The target is the copper chaperone CopZ.

Target sequence: MEKVSLKVKGMSCDHCVKSIEENVGTLNGVERLLVDLEKENVFIEYNVDSVSLDKLKEAIEEQGYEVES

Starting minibinder sequence: SERALDEYVDFIVDIAVEAESEENREALLRNAKFQLRRMLRRMAAGGGMSEEEIERRADEYIEKIKRKVREALARQ

Predicted starting complex, target first:
């Protein structure tokens, strides 16, 4: 089980929170997720055996947001 | 399940302890409360819990988080 904080640009509203929760938070291997709109962070606790960090970043980017390292 | 809720509480506490300001911490807890409501609603599938009960239970979990954050910060 790994924890990560991803800096995510382009999240400007509550719609963005729901989008990430429904499309990233539901991925197999994602145990918990929290969006911090004010600091532009997405906190994720996930199982590295089930989902990769790259997949998490791709899933966020597919929603229209830009993930920075 | 109650275990999933307790695990979520600890997840939020770890994040909230590291918040840059009390304003940031409050915002994190508001977002966490939305998720707590969703978790409680899923547990109440089949109509076992009213919206009023869900709100009350969510507030109880938020207070638990706040207490744990205060305790963790006091140990610094």
């Amino acid at each position: 089980m790994e924890k990560v904080s991803l800096k995510v640009k382009g999240m400007s509203c509550d719609h963005c929170v729901k989008s990430i929760e429904e499309n990233v938070g539901t991925l197999n291997g994602v145990e918990r997720l929290l969006v911090d709109l004010e600091k532009e962070n997405v906190f994720i606790e996930y199982n590295v055996d089930s989902v990769s960090l790259d997949k998490l970043k791709e899933a966020i980017e597919e929603q229209g947001y830009e993930v920075e390292s | 399940s109650e275990r999933a809720l307790d695990e979520y509480v600890d997840f939020i506490v770890d994040i909230a302890v590291e918040a840059e300001s009390e304003e940031n911490r409050e915002a994190l807890l508001r977002n966490a409360k939305f998720q707590l409501r969703r978790m409680l609603r899923r547990m109440a599938a089949g109509g076992g819990m009213s919206e009023e009960e869900i709100e009350r239970r969510a507030d109880e979990y938020i207070e638990k988080i706040k207490r744990k954050v205060r305790e963790a910060l006091a140990r610094q």

All structures and effects on binding described here are computed rather than measured.

In the first trial, L28W+Q35H is predicted to impair binding. Both edits place aromatic rings on the binder's second helix. Neither this variant nor the starting design can be placed reliably on CopZ, so contacts offer no explanation. The starting design remains the parent sequence.

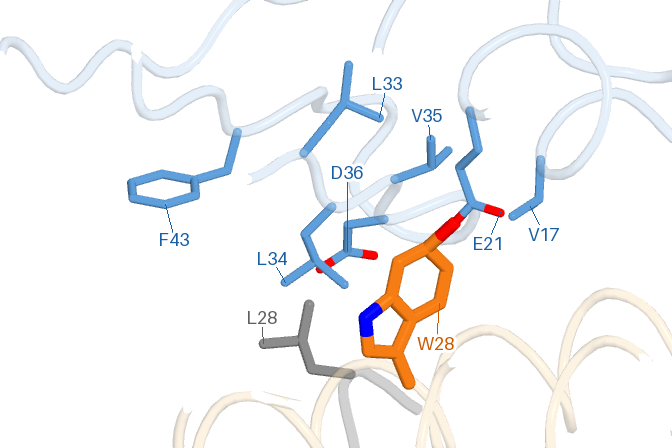
L28W near target Leu34, Val35 and Asp36, with the old side chain in gray, the new one in orange and target residues in blue. Throughout, dashed lines are the polar contacts of just the one model drawn; only those that persist from model to model count as bonds in the text.

E7L, in the first helix, is predicted to be beneficial and enters the parent sequence. The binder now adopts a defined position on CopZ. Its new Leu7 only grazes target Arg32, however, so direct contact does little to explain the gain.

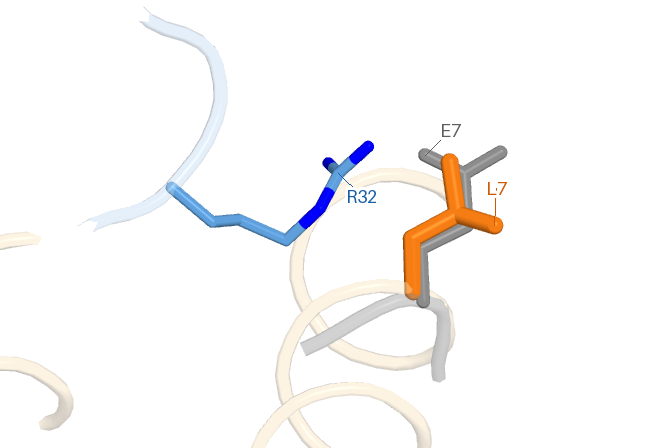
E7L beside target Arg32.

The pair D14E+N24E is predicted to be neutral and is not retained. Binder Glu14 preserves the aspartate's salt bridge to target Lys3. On the second helix, Glu24 trades the asparagine's hydrogen bond to target Asp36 for a salt bridge to target Lys39, while binder Glu20 loses its own bridge to that lysine. The new carboxylate also lies near target Asp36 and Glu38, so attraction and repulsion may roughly cancel.

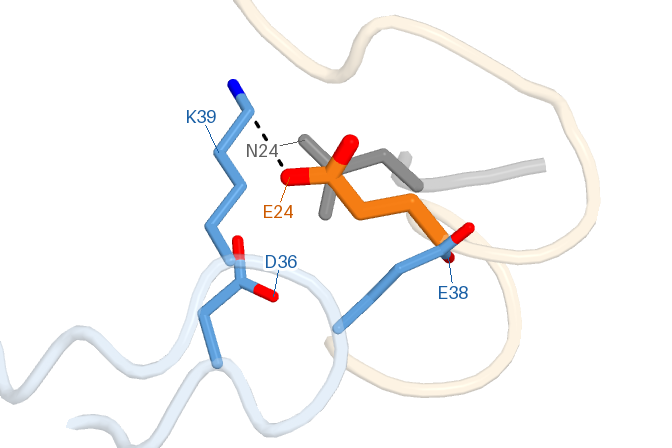
N24E among target Asp36, Glu38 and Lys39.

With Q35R, in the second helix, binding is predicted to improve greatly. Binder Gln35 hardly reaches Glu21 on a target helix, whereas arginine lies against it, forms a salt bridge with it and donates a hydrogen bond to the backbone of target Gly25. Binder Asn31 and Phe34 also gain contact with target Val17 and Glu21, respectively. The long, positive side chain probably anchors this helix to the acidic surface, and the edit is carried forward.

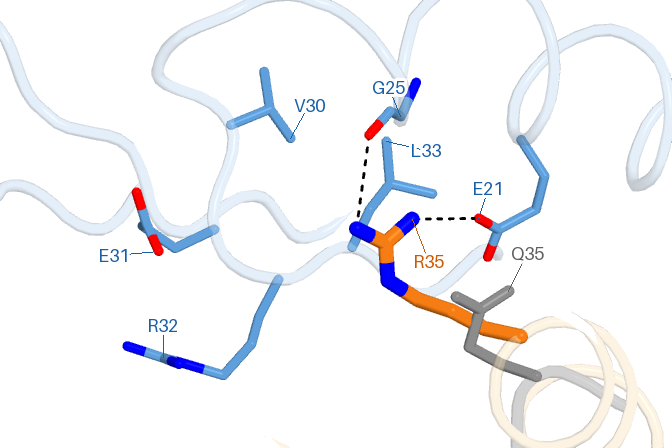
Q35R with target Glu21, Gly25 and the stretch from Val30 to Leu33.

N24R is predicted to be strongly deleterious. In the parent sequence, Asn24 hydrogen-bonds to target Asp36 and rests against target Glu38; with arginine, no reliable complex emerges. Nearby acidic residues thus do not guarantee that a positive charge will help. Arginine may be too long for this site or repelled by target Lys39, and Asn24 stays.

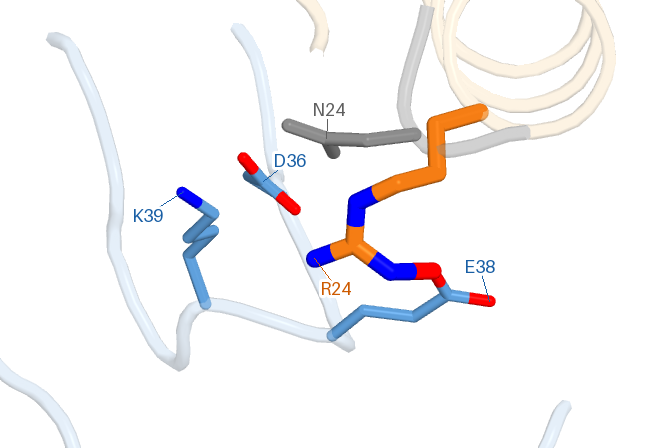
N24R alongside target Asp36, Glu38 and Lys39.

The next trial, L7E+I12A in the first helix, is predicted to improve binding, and both edits are kept. The restored Glu7 forms a salt bridge with target Arg32, while Ala12 gives up most of the isoleucine's contact with target Leu34. The bridge is a plausible contributor, but the edits are not separated, and leucine outranks glutamate in the starting background. The preference at position 7 may therefore depend on the rest of the binder.

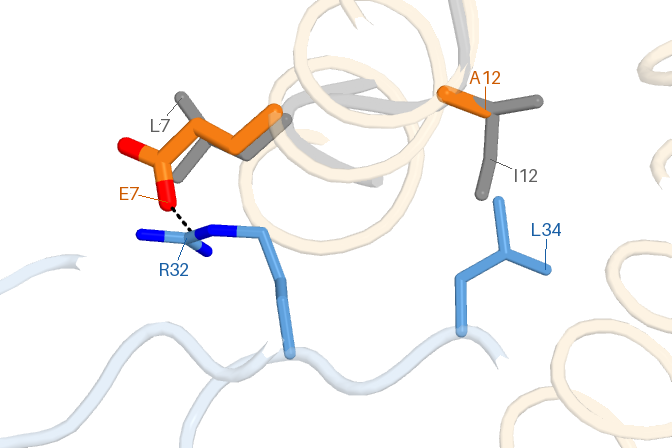
L7E+I12A with target Arg32 and Leu34.

L28P is predicted to impair binding severely and is set aside. Binder Leu28 sits against Leu34 and Asp36 on a target strand, but the proline variant has no dependable bound arrangement. Proline lacks the amide hydrogen needed for helical hydrogen bonding, so it probably distorts the second helix as well as removing the leucine's packing.

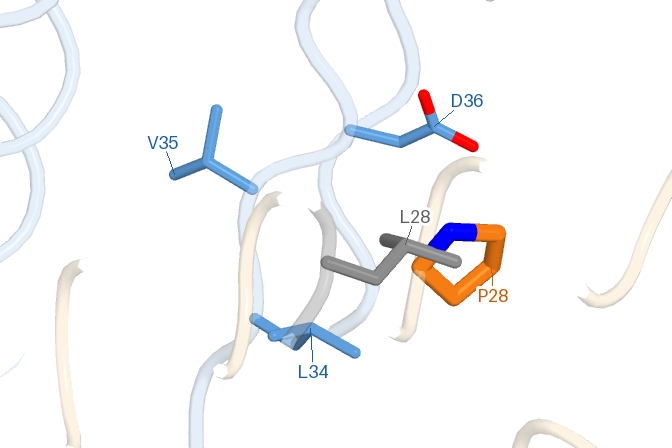
L28P opposite target Leu34, Val35 and Asp36.

For Y8W+N24K, the predicted effect is strongly deleterious, leaving the parent sequence unchanged. Tyr8, on the binder's first helix, lies along target Arg32 and hydrogen-bonds to the backbone of target Leu33. The variant removes both its hydroxyl and the Asn24 amide that bonds to target Asp36, and it cannot be positioned with confidence. Either edit, or both, could be responsible.

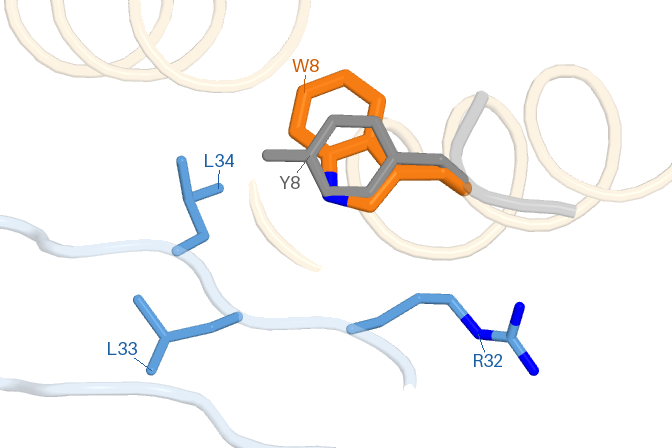
Y8W next to target Arg32, Leu33 and Leu34.

Y8W+N31F is predicted to impair binding greatly and is not adopted. Binder Trp8 still meets target Arg32 but loses the bond to target Leu33. On the second helix, Phe31 contacts target Asp14, Val17 and Leu37 but cannot make the asparagine's hydrogen bond to the backbone of target Val35. Although binder Arg30 gains a salt bridge to target Asp14, the added contacts apparently fail to replace the lost backbone bonds.

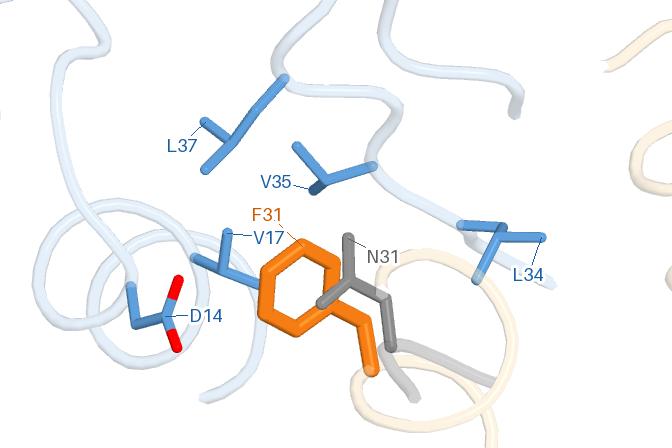
N31F with target Asp14, Val17, Val35 and Leu37.

On its own, Y8A is predicted to be highly deleterious. Alanine still touches target Arg32, but the hydrogen bond to target Leu33 disappears, and binder Phe11 loses contact with target Leu34. This suggests that Tyr8, which is retained, helps hold the first helix in register with the target strand.

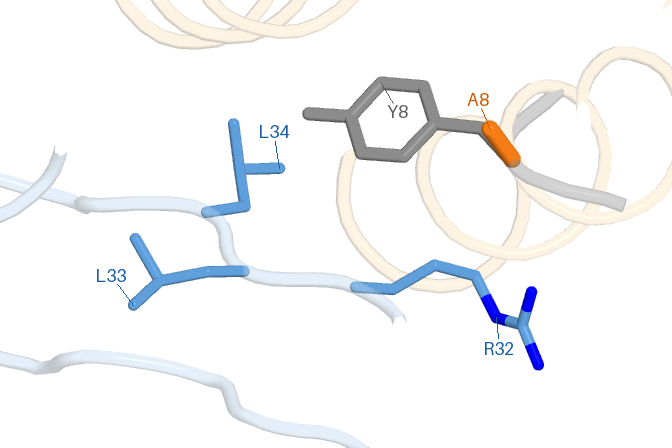
Y8A facing target Arg32, Leu33 and Leu34.

Together, the second-helix edits R35M+R38I are predicted to be neutral. Binder Met35 still packs against target Glu21 and Gly25 but lacks the arginine's salt bridge and its hydrogen bonds to the target backbone at Gly25 and Glu31. Binder Ile38 settles against target Glu21 and Glu22, which Arg38 only brushes. Better packing may offset the lost polar interactions, and neither edit is carried forward.

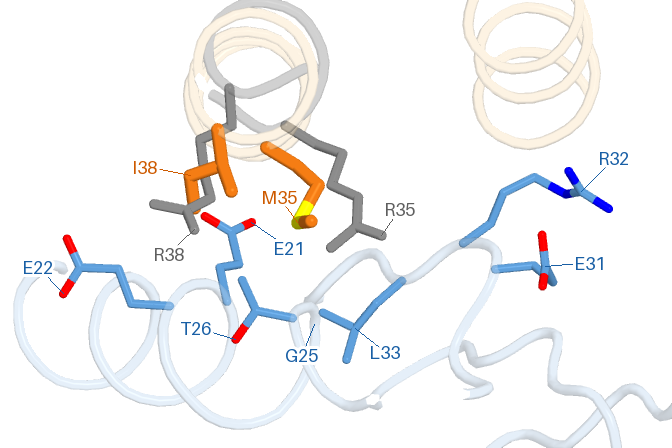
R35M+R38I near target Glu21, Glu22, Gly25 and Glu31.

E23R+R38L, also in the second helix, is predicted to be beneficial, and this variant becomes the parent sequence. Binder Leu38 packs against target Glu21, replacing the arginine's glancing contacts, while position 23 makes no lasting target contact with either side chain. A compact nonpolar residue may fit the glutamate's aliphatic portion better, but Arg23 could contribute indirectly through overall charge, so neither edit can take sole credit.

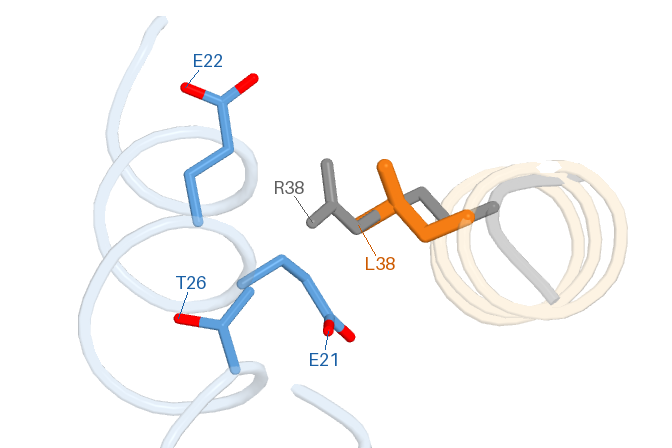
R38L beside target Glu21, Glu22 and Thr26.

Y8L is predicted to impair binding sharply and is discarded. Like alanine, leucine keeps contact with target Arg32 but loses the bond to target Leu33, and binder Phe11 again parts from target Leu34. Since a larger nonpolar side chain also falls far short of tyrosine, the hydroxyl, held in place by the ring, is probably the important feature.

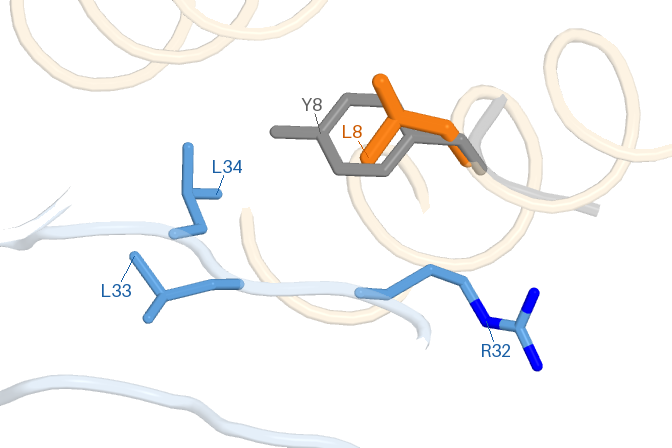
Y8L with target Arg32, Leu33 and Leu34.

The combination F11E+N24H is predicted to be strongly deleterious and is not kept. Phe11, on the binder's first helix, spreads across target Arg32, Leu33, Leu34, Phe43 and Glu45. Glutamate forfeits that packing and, despite a salt bridge to target Lys3, brings like charge near Glu45. Binder His24 preserves the hydrogen bond to target Asp36, while binder Leu28 loses contact with target Leu34. Removing the phenyl ring is a likely cause, although this trial does not isolate it.

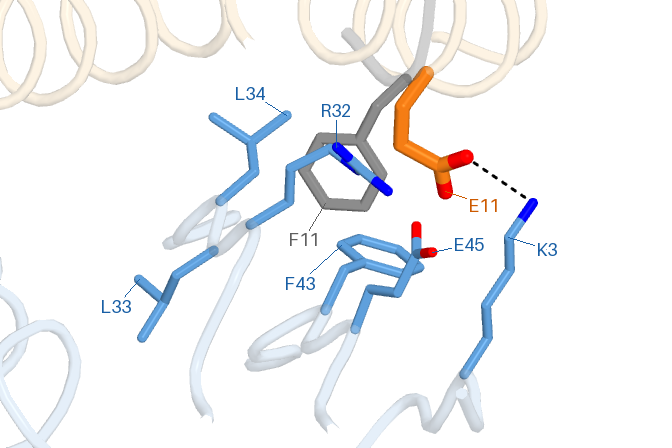
F11E amid target Lys3, Leu34, Phe43 and Glu45.

I15V is predicted to leave binding essentially unchanged. Valine reaches target Leu34 and Phe43 from the first helix just as isoleucine does, suggesting that a slightly smaller branched side chain suffices. The parent sequence keeps Ile15.

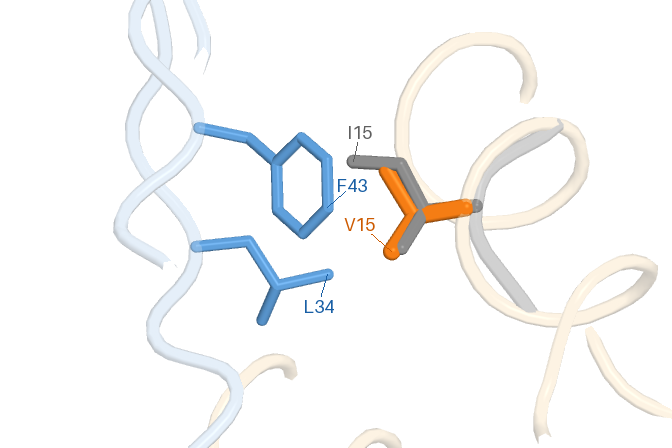
I15V next to target Leu34 and Phe43.

With E18A+R35M, binding is predicted to be impaired, and neither edit is retained. Binder Ala18, in the first helix, maintains the backbone hydrogen bond to target Lys39. Binder Met35 lies against target Glu21, Gly25 and Leu33 but again lacks the arginine's polar interactions. Their loss may show here because the parent sequence already has nonpolar packing at position 38, leaving less to gain in compensation, though an effect of E18A cannot be excluded.

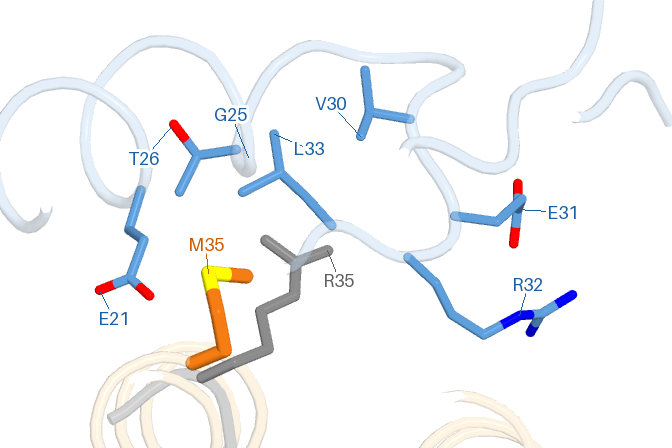
R35M near target Glu21, Gly25, Glu31 and Leu33.

The best design in the series carries I12A+E23R+Q35R+R38L relative to the start. It is predicted to bind far better than the starting design, and its interface is modelled with confidence.

Final sequence: SERALDEYVDFAVDIAVEAESERNREALLRNAKFRLRLMLRRMAAGGGMSEEEIERRADEYIEKIKRKVREALARQ

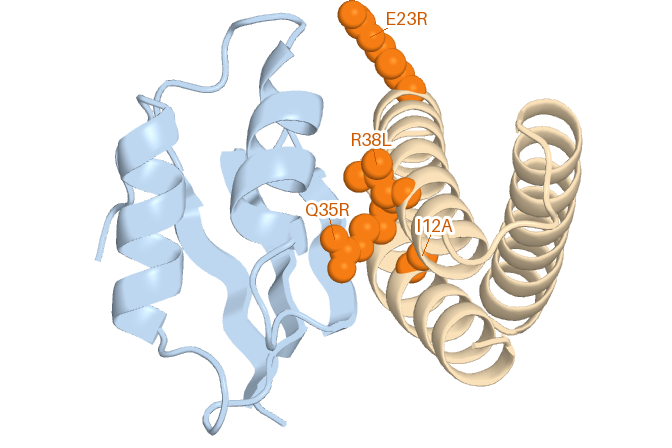
The whole final complex, with CopZ in pale blue, the binder in pale orange and side chains that differ from the start as orange spheres.

The predictions favor a binder that covers the nonpolar patch on CopZ's strands and hydrogen-bonds to the adjacent backbone. Aromatic Phe11, isoleucine or valine at position 15, and Leu28 cover the area around target Leu34 and Phe43. Binder Tyr8 and Asn31 bond to the backbone of target Leu33 and Val35, with the firmer evidence for tyrosine. Around this core, binder Glu7 pairs with target Arg32, although its value seems to depend on context, and the short, polar Asn24 meets target Asp36.

Against the target helix bearing Glu21, the predictions favor arginine at binder position 35, which combines reach, positive charge and hydrogen bonding, flanked by nonpolar Phe34 and Leu38. They argue against replacing binder Tyr8, putting proline at position 28 or putting arginine at position 24. On the weaker evidence of paired edits, they also disfavor an acid at position 11, lysine at position 24 and a bulky ring at position 31.